Reshaping a nanobody against FK506-binding protein 1

The starting design was a 116-residue nanobody that sat with its third binding loop, CDR3, against a largely aromatic patch of a eukaryotic FK506-binding protein 1. All structures and binding outcomes described here were computed rather than measured.

Target sequence: MSEELPQIEIVQEGDNTTFAKPGDTVTIHYDGKLTNGKEFDSSRKRGKPFTCTVGVGQVIKGWDISLTNNYGKGGANLPKISKGTKAILTIPPNLAYGPRGIPPIIGPNETLVFEVELLGVNGQ

Starting nanobody: QLQLVESGGGLVQAGGSMRLSCAASGTISNHVMGWHRQAPGKQRELVAKIFGDSTDYDDSVKGRFTISRDNTKNTVYLQMNSLKVEDTAVYYCAAYNILIPRESYWGQGTQVTVSS

Modelled complex:
Amino acid sequence: MSEELPQIEIVQEGDNTTFAKPGDTVTIHYDGKLTNGKEFDSSRKRGKPFTCTVGVGQVIKGWDISLTNNYGKGGANLPKISKGTKAILTIPPNLAYGPRGIPPIIGPNETLVFEVELLGVNGQ
Amino acid sequence: QLQLVESGGGLVQAGGSMRLSCAASGTISNHVMGWHRQAPGKQRELVAKIFGDSTDYDDSVKGRFTISRDNTKNTVYLQMNSLKVEDTAVYYCAAYNILIPRESYWGQGTQVTVSS
């Protein structure tokens, strides 16, 4: 089975200088939906940005890959995400919750779609 | 470690109303909060969920149940109206972190019994 990468669509470019590396803390807004458009989570609706450490397996693998540019390795058609970027991340199941899901919120083999805005890296 | 404690369950007659509370030991404004139930001999099922101002309900309770939250008290509520015997179950509160799955938590449950 070949390495699978998330699909990243840049909606708004960021500063193109501030990028997260494995072990960095990021502050990010996100809206999460299933492919049928049903929203399952939103940091914007909770009114507070989400903070996490990337590239270390804390969050789903699709986020680790997307936010660190594949742990610094890059990939074919894998745009970098810098501070200020707004992007749409399409994350296949094996980079999210796979055949098990998180029932009943996320079913088996669901592809997840995240609209994200990278607000900061390590407090910047 | 977030702890969730449900309360407000008990015995109620069909057609009646009941309000469940779920008190959290810490901030819940950053979680997807849900109420689940497990009827005797059945699998646990999601009844309602809330994140921010967005709510979603199982079809069997739409129009009768309302989920709400008070972030200043770290408490989630389930208002249950027009109760039916089939609503009899143990009701559980859950807090989900969708991005960090191992930071999801469950309460101990509270029994709701609806008599005819």

Numbering is sequential along each chain, not by an antibody scheme. Binder Leu99 nestled among target Tyr30, Phe50, Ile60, Trp63 and Phe114, its backbone hydrogen-bonded to that of Ile60. Beside it, binder Ile98 lay against target Phe40, Asp41 and Ile105. Farther out, binder Phe51 covered target residues 39 to 42, binder Asp56 formed a salt bridge with target Lys38, and the framework leaned on target Pro104. Each trial altered the best design so far, called the incumbent.

Trial 1 changed valine 32 to asparagine, isoleucine 98 to lysine and leucine 99 to phenylalanine, after which predicted affinity was reduced. No reliable pose emerged to replace the old hydrophobic contacts. A charge at 98 or a bulky ring at 99 may have fitted poorly, but the substitutions were not tested separately.

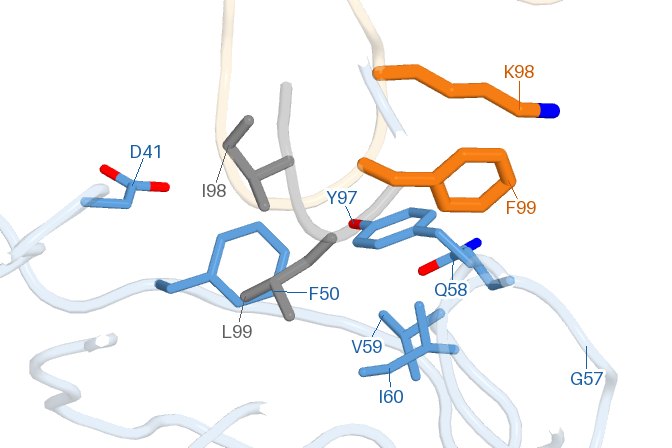
Leucine 99 to phenylalanine and isoleucine 98 to lysine near target Phe50, Ile60 and Tyr97, with old side chains gray, new ones orange and target residues blue. Here and below, any dashes link polar atoms that lie close in one sampled model; the text goes by what most predictions agree on, which may be fewer bonds.

In trial 2, aspartate 53 to arginine, aspartate 56 to tyrosine and isoleucine 98 to tyrosine compromised predicted affinity. The variant could not be placed with confidence. It lacked the acid that had paired with target Lys38, and a ring at 98 might have crowded target Phe40. The starting design remained the incumbent.

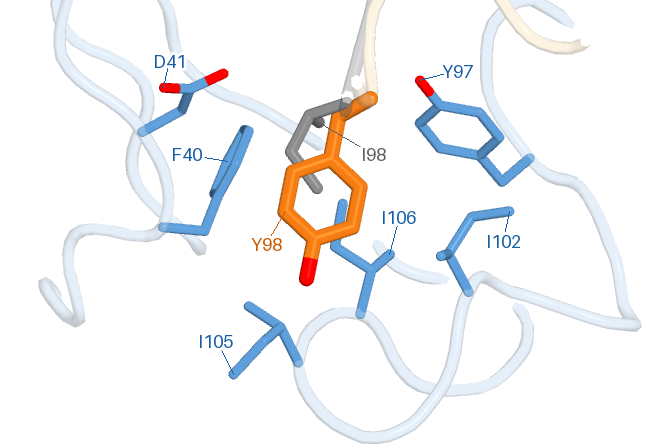
Isoleucine 98 to tyrosine beside target Phe40, Asp41 and Ile105.

In trial 3, changing phenylalanine 51 to tyrosine and isoleucine 100 to lysine was predicted to raise binding. Binder Tyr51, with its added hydroxyl, hydrogen-bonded to the backbone of target Phe40. Binder Lys100 still lay along target Phe50 and Gln58, and now touched Cys52 and bonded to the Thr51 backbone. The nanobody shifted, giving up its framework contacts with target Pro104 and bringing its Asn30 against target Arg46. Either new bond may have helped, and both substitutions were kept.

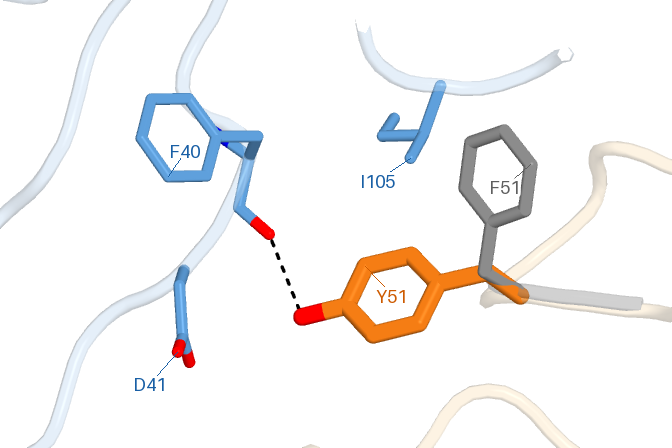
Phenylalanine 51 to tyrosine near target Phe40, Asp41 and Ile105, with the old binder laid onto the new pose.

After trial 4 changed asparagine 97 to leucine, lysine 100 to glutamine and proline 101 to leucine, modelled affinity fell. Binder Leu97 reached target Arg46 and Phe50, but binder Gln100 held only Phe50, and binder Leu101 left target Tyr97 for Gln58, Val59 and Ile60. Losing proline's rigidity may have outweighed the new contacts.

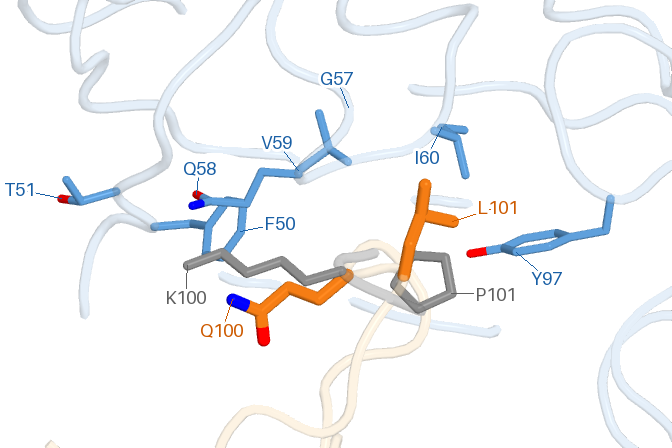
Lysine 100 to glutamine and proline 101 to leucine near target Phe50, Gln58 and Tyr97.

In trial 5, serine 54 to glutamate boosted predicted affinity. The serine had rested on target Pro104; glutamate kept that contact and added a salt bridge to target Lys38. Because this substitution came alone, the gain belonged to it, most plausibly through charge pairing. It joined the incumbent.

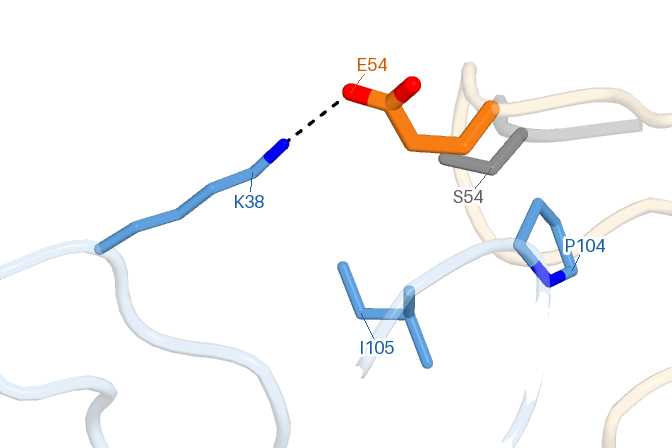
Serine 54 to glutamate beside target Lys38 and Pro104.

In trial 6, changing valine 32 to isoleucine, glutamate 54 to aspartate and arginine 102 to lysine was predicted to lower binding. Binder Ile32 met target Ile102, and the shorter acid still paired with target Lys38. However, binder Lys102 lost the arginine's hydrogen bond to the backbone of target Gly57, one possible cause of the decline.

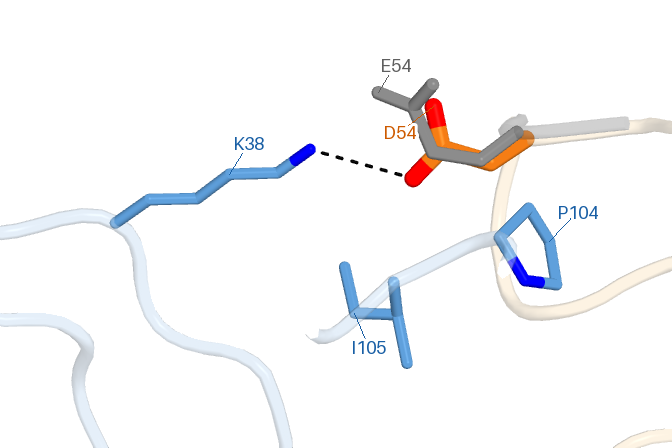
Glutamate 54 to aspartate beside target Lys38 and Pro104.

Trial 7 changed serine 29 to aspartate, valine 32 to isoleucine and asparagine 97 to histidine, and computed affinity improved. Glancing contacts became closer ones: the aspartate with target Arg46, the isoleucine with target Ile102 and the histidine with target Phe50. These gains apparently outweighed the loss of binder Lys100's bond to target Thr51, and all three substitutions were carried forward.

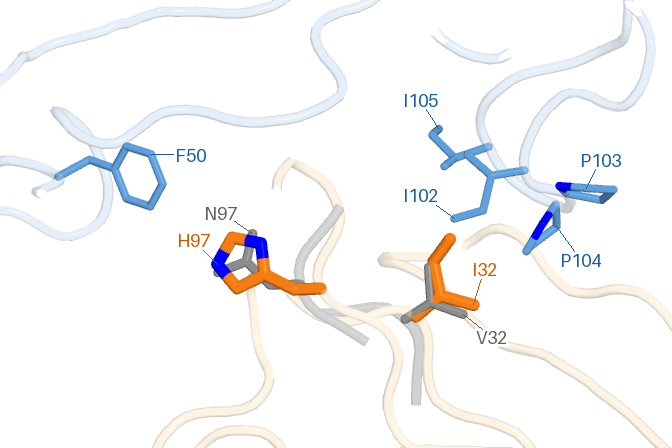
Valine 32 to isoleucine and asparagine 97 to histidine near target Phe50 and Ile102.

In trial 8, aspartate 56 to leucine and tyrosine 96 to valine strengthened predicted affinity. Binder residue 56, no longer paired with target Lys38, only grazed target Pro103 and Pro104 before and after. Binder residue 96 went from no lasting contact to brushing target Ile102, while binder Pro101 traded target Val59 for Tyr97. These contacts did not clearly explain the gain, but the variant became the incumbent.

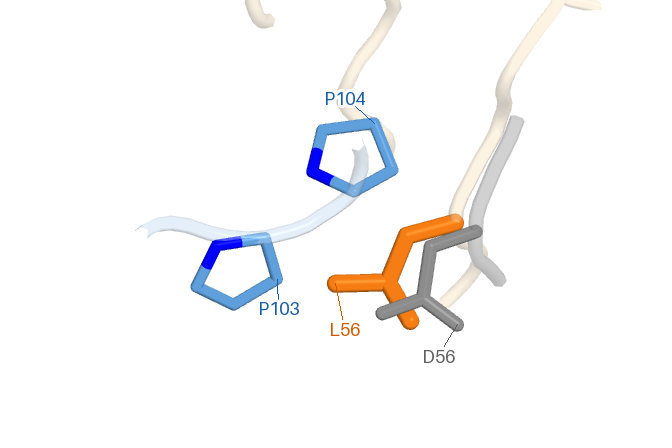
Aspartate 56 to leucine near target Pro103 and Pro104.

In trial 9, changing glutamate 54 to tryptophan and leucine 99 to threonine was predicted to lower binding sharply. Tryptophan spread over more target surface but forfeited the salt bridge to target Lys38. The smaller, polar threonine lost target Phe114 and the backbone bond to target Ile60. Either loss could have been costly.

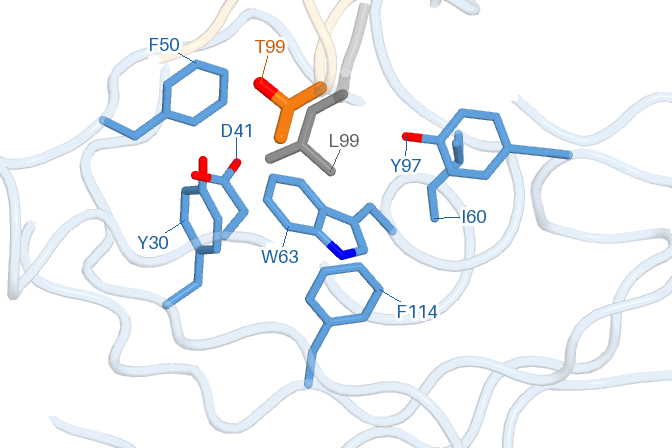
Leucine 99 to threonine among target Tyr30, Ile60, Trp63 and Phe114.

After trial 10 changed aspartate 29 to proline, threonine 55 to glutamate and lysine 100 to glutamine, predicted affinity was about the same. Proline gave up the salt bridge that the aspartate had by then formed with target Arg46, and binder residue 55 stayed peripheral. Glutamine retained target Phe50 and Gln58 and hydrogen-bonded to the latter. Gains and losses may have cancelled, and the incumbent stood.

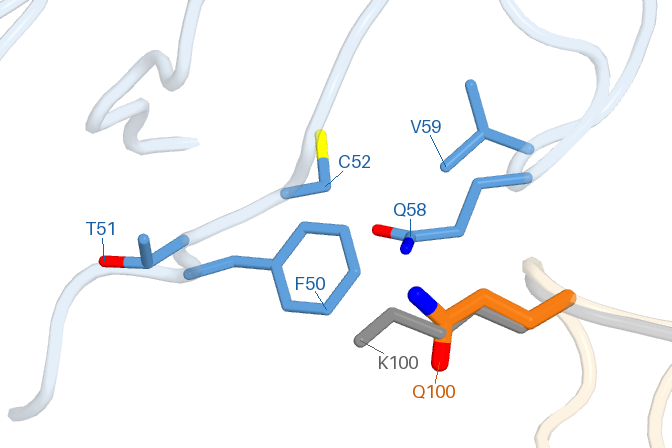
Lysine 100 to glutamine beside target Phe50 and Gln58.

In trial 11, isoleucine 32 to leucine and tyrosine 51 to isoleucine severely compromised modelled affinity. Leucine still touched target Ile102, but binder Ile51 kept only target Ile105, losing the tyrosine's hydrogen bond and its packing against target Phe40 and Pro104. The missing ring and hydroxyl seemed the likelier cause.

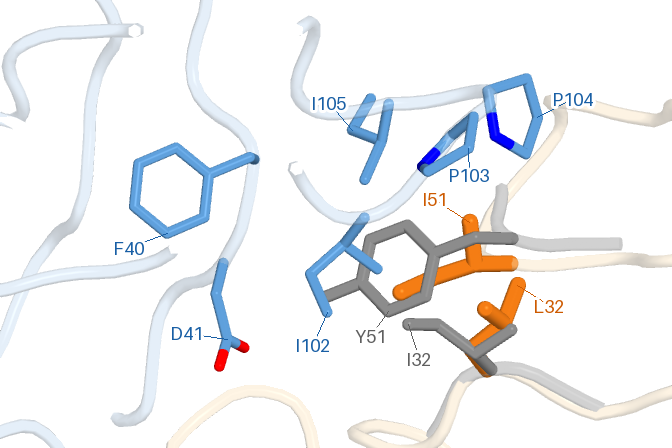
Tyrosine 51 to isoleucine and isoleucine 32 to leucine near target Phe40, Ile102 and Ile105.

In trial 12, changing glutamate 54 to valine, lysine 100 to asparagine and proline 101 to tryptophan was predicted to weaken binding greatly. Valine could not pair with target Lys38, asparagine no longer reached target Phe50, and tryptophan exchanged target Ile60 for Ile102. Binder Leu99 also lost its backbone bond, suggesting a disturbed loop.

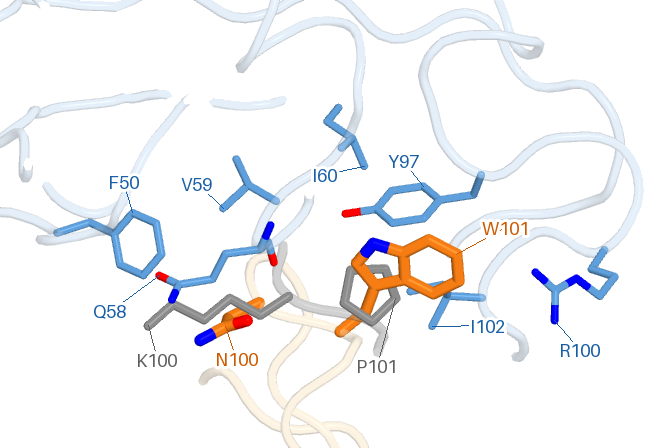
Proline 101 to tryptophan and lysine 100 to asparagine near target Gln58, Tyr97 and Ile102.

Trial 13 changed only leucine 99 to aspartate, and predicted affinity was greatly reduced. Where leucine had filled the target's aromatic pocket, the variant found no dependable pose. Burying a carboxylate strips away its water, a cost that these mostly nonpolar walls probably could not repay.

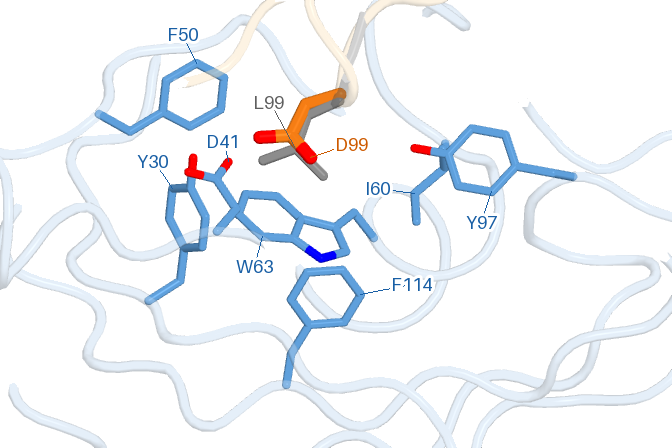
Leucine 99 to aspartate among target Tyr30, Trp63 and Phe114, with the variant laid onto the earlier design's pose.

In trial 14, lysine 49 to isoleucine and leucine 99 to asparagine badly compromised computed affinity. Binder Ile49 settled against target Pro103 and Pro104, which lysine had only skimmed. Asparagine hydrogen-bonded to target Tyr30 and kept Phe50, but lost Ile60, Trp63 and Phe114. Even an uncharged polar group appeared ill suited to this pocket.

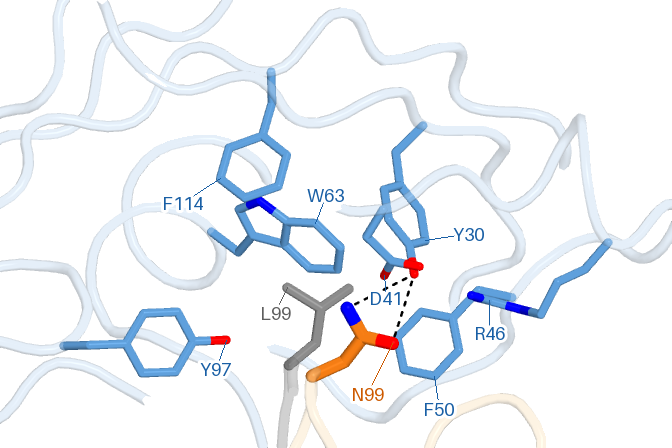
Leucine 99 to asparagine among target Tyr30, Phe50 and Trp63.

In trial 15, changing isoleucine 98 to leucine and leucine 99 to aspartate was predicted to lower binding steeply. No trustworthy pose remained for comparing contacts. Aspartate alone had already produced such a result, so little could be learned about leucine at 98.

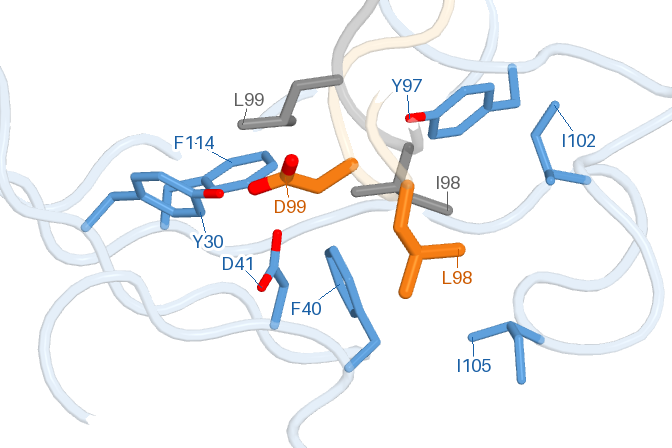
Leucine 99 to aspartate and isoleucine 98 to leucine near target Tyr30, Phe40 and Tyr97.

After trial 16 changed asparagine 30 to tyrosine and lysine 100 to aspartate, modelled affinity dropped markedly. The tyrosine added a hydrogen bond to the backbone of target Arg46, but binder Asp29 lost its salt bridge there. The short acid at 100 left target Phe50 and scarcely reached Gln58, while binder Leu99 and Pro101 both lost their hold on target Ile60, probably loosening CDR3.

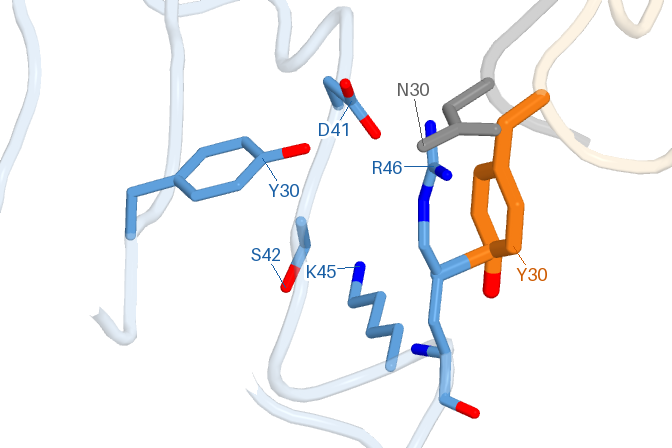
Asparagine 30 to tyrosine near target Lys45 and Arg46.

The best design overall came from trial 8 and was predicted to bind far better than the start. Its new residues were Asp29, Ile32, Tyr51, Glu54, Leu56, Val96, His97 and Lys100, and its interface was modelled with confidence.

Final nanobody: QLQLVESGGGLVQAGGSMRLSCAASGTIDNHIMGWHRQAPGKQRELVAKIYGDETLYDDSVKGRFTISRDNTKNTVYLQMNSLKVEDTAVYYCAAVHILKPRESYWGQGTQVTVSS

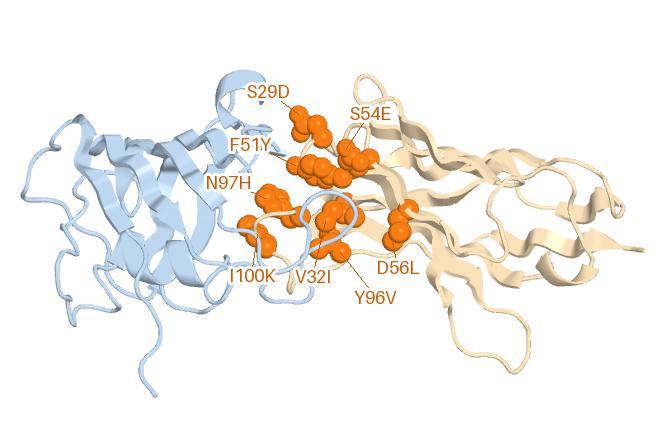
The whole final complex, with the target pale blue, the binder pale orange and side chains that differ from the start as orange spheres.

The predictions favored a binder anchored by leucine at 99, filling the aromatic pocket with its backbone bonded to target Ile60. Flanking it were isoleucine at 98, proline at 101 and a side chain at 100 long enough to lie along target Phe50 and Gln58, such as lysine or perhaps glutamine. Around this core, they favored tyrosine at 51 for target Phe40 and glutamate at 54 for target Lys38. An acid at 29 facing target Arg46, isoleucine at 32 and histidine at 97 were supported only as a group, as were leucine at 56 and valine at 96.

The predictions argued most clearly against charged or polar residues at 99. More tentatively, since those substitutions came with others, they disfavored short polar side chains at 100, bulky replacements at 98 or 101, and removal of the ring at 51 or the acid at 54. New contacts at the rim did not make up for a poorly filled pocket.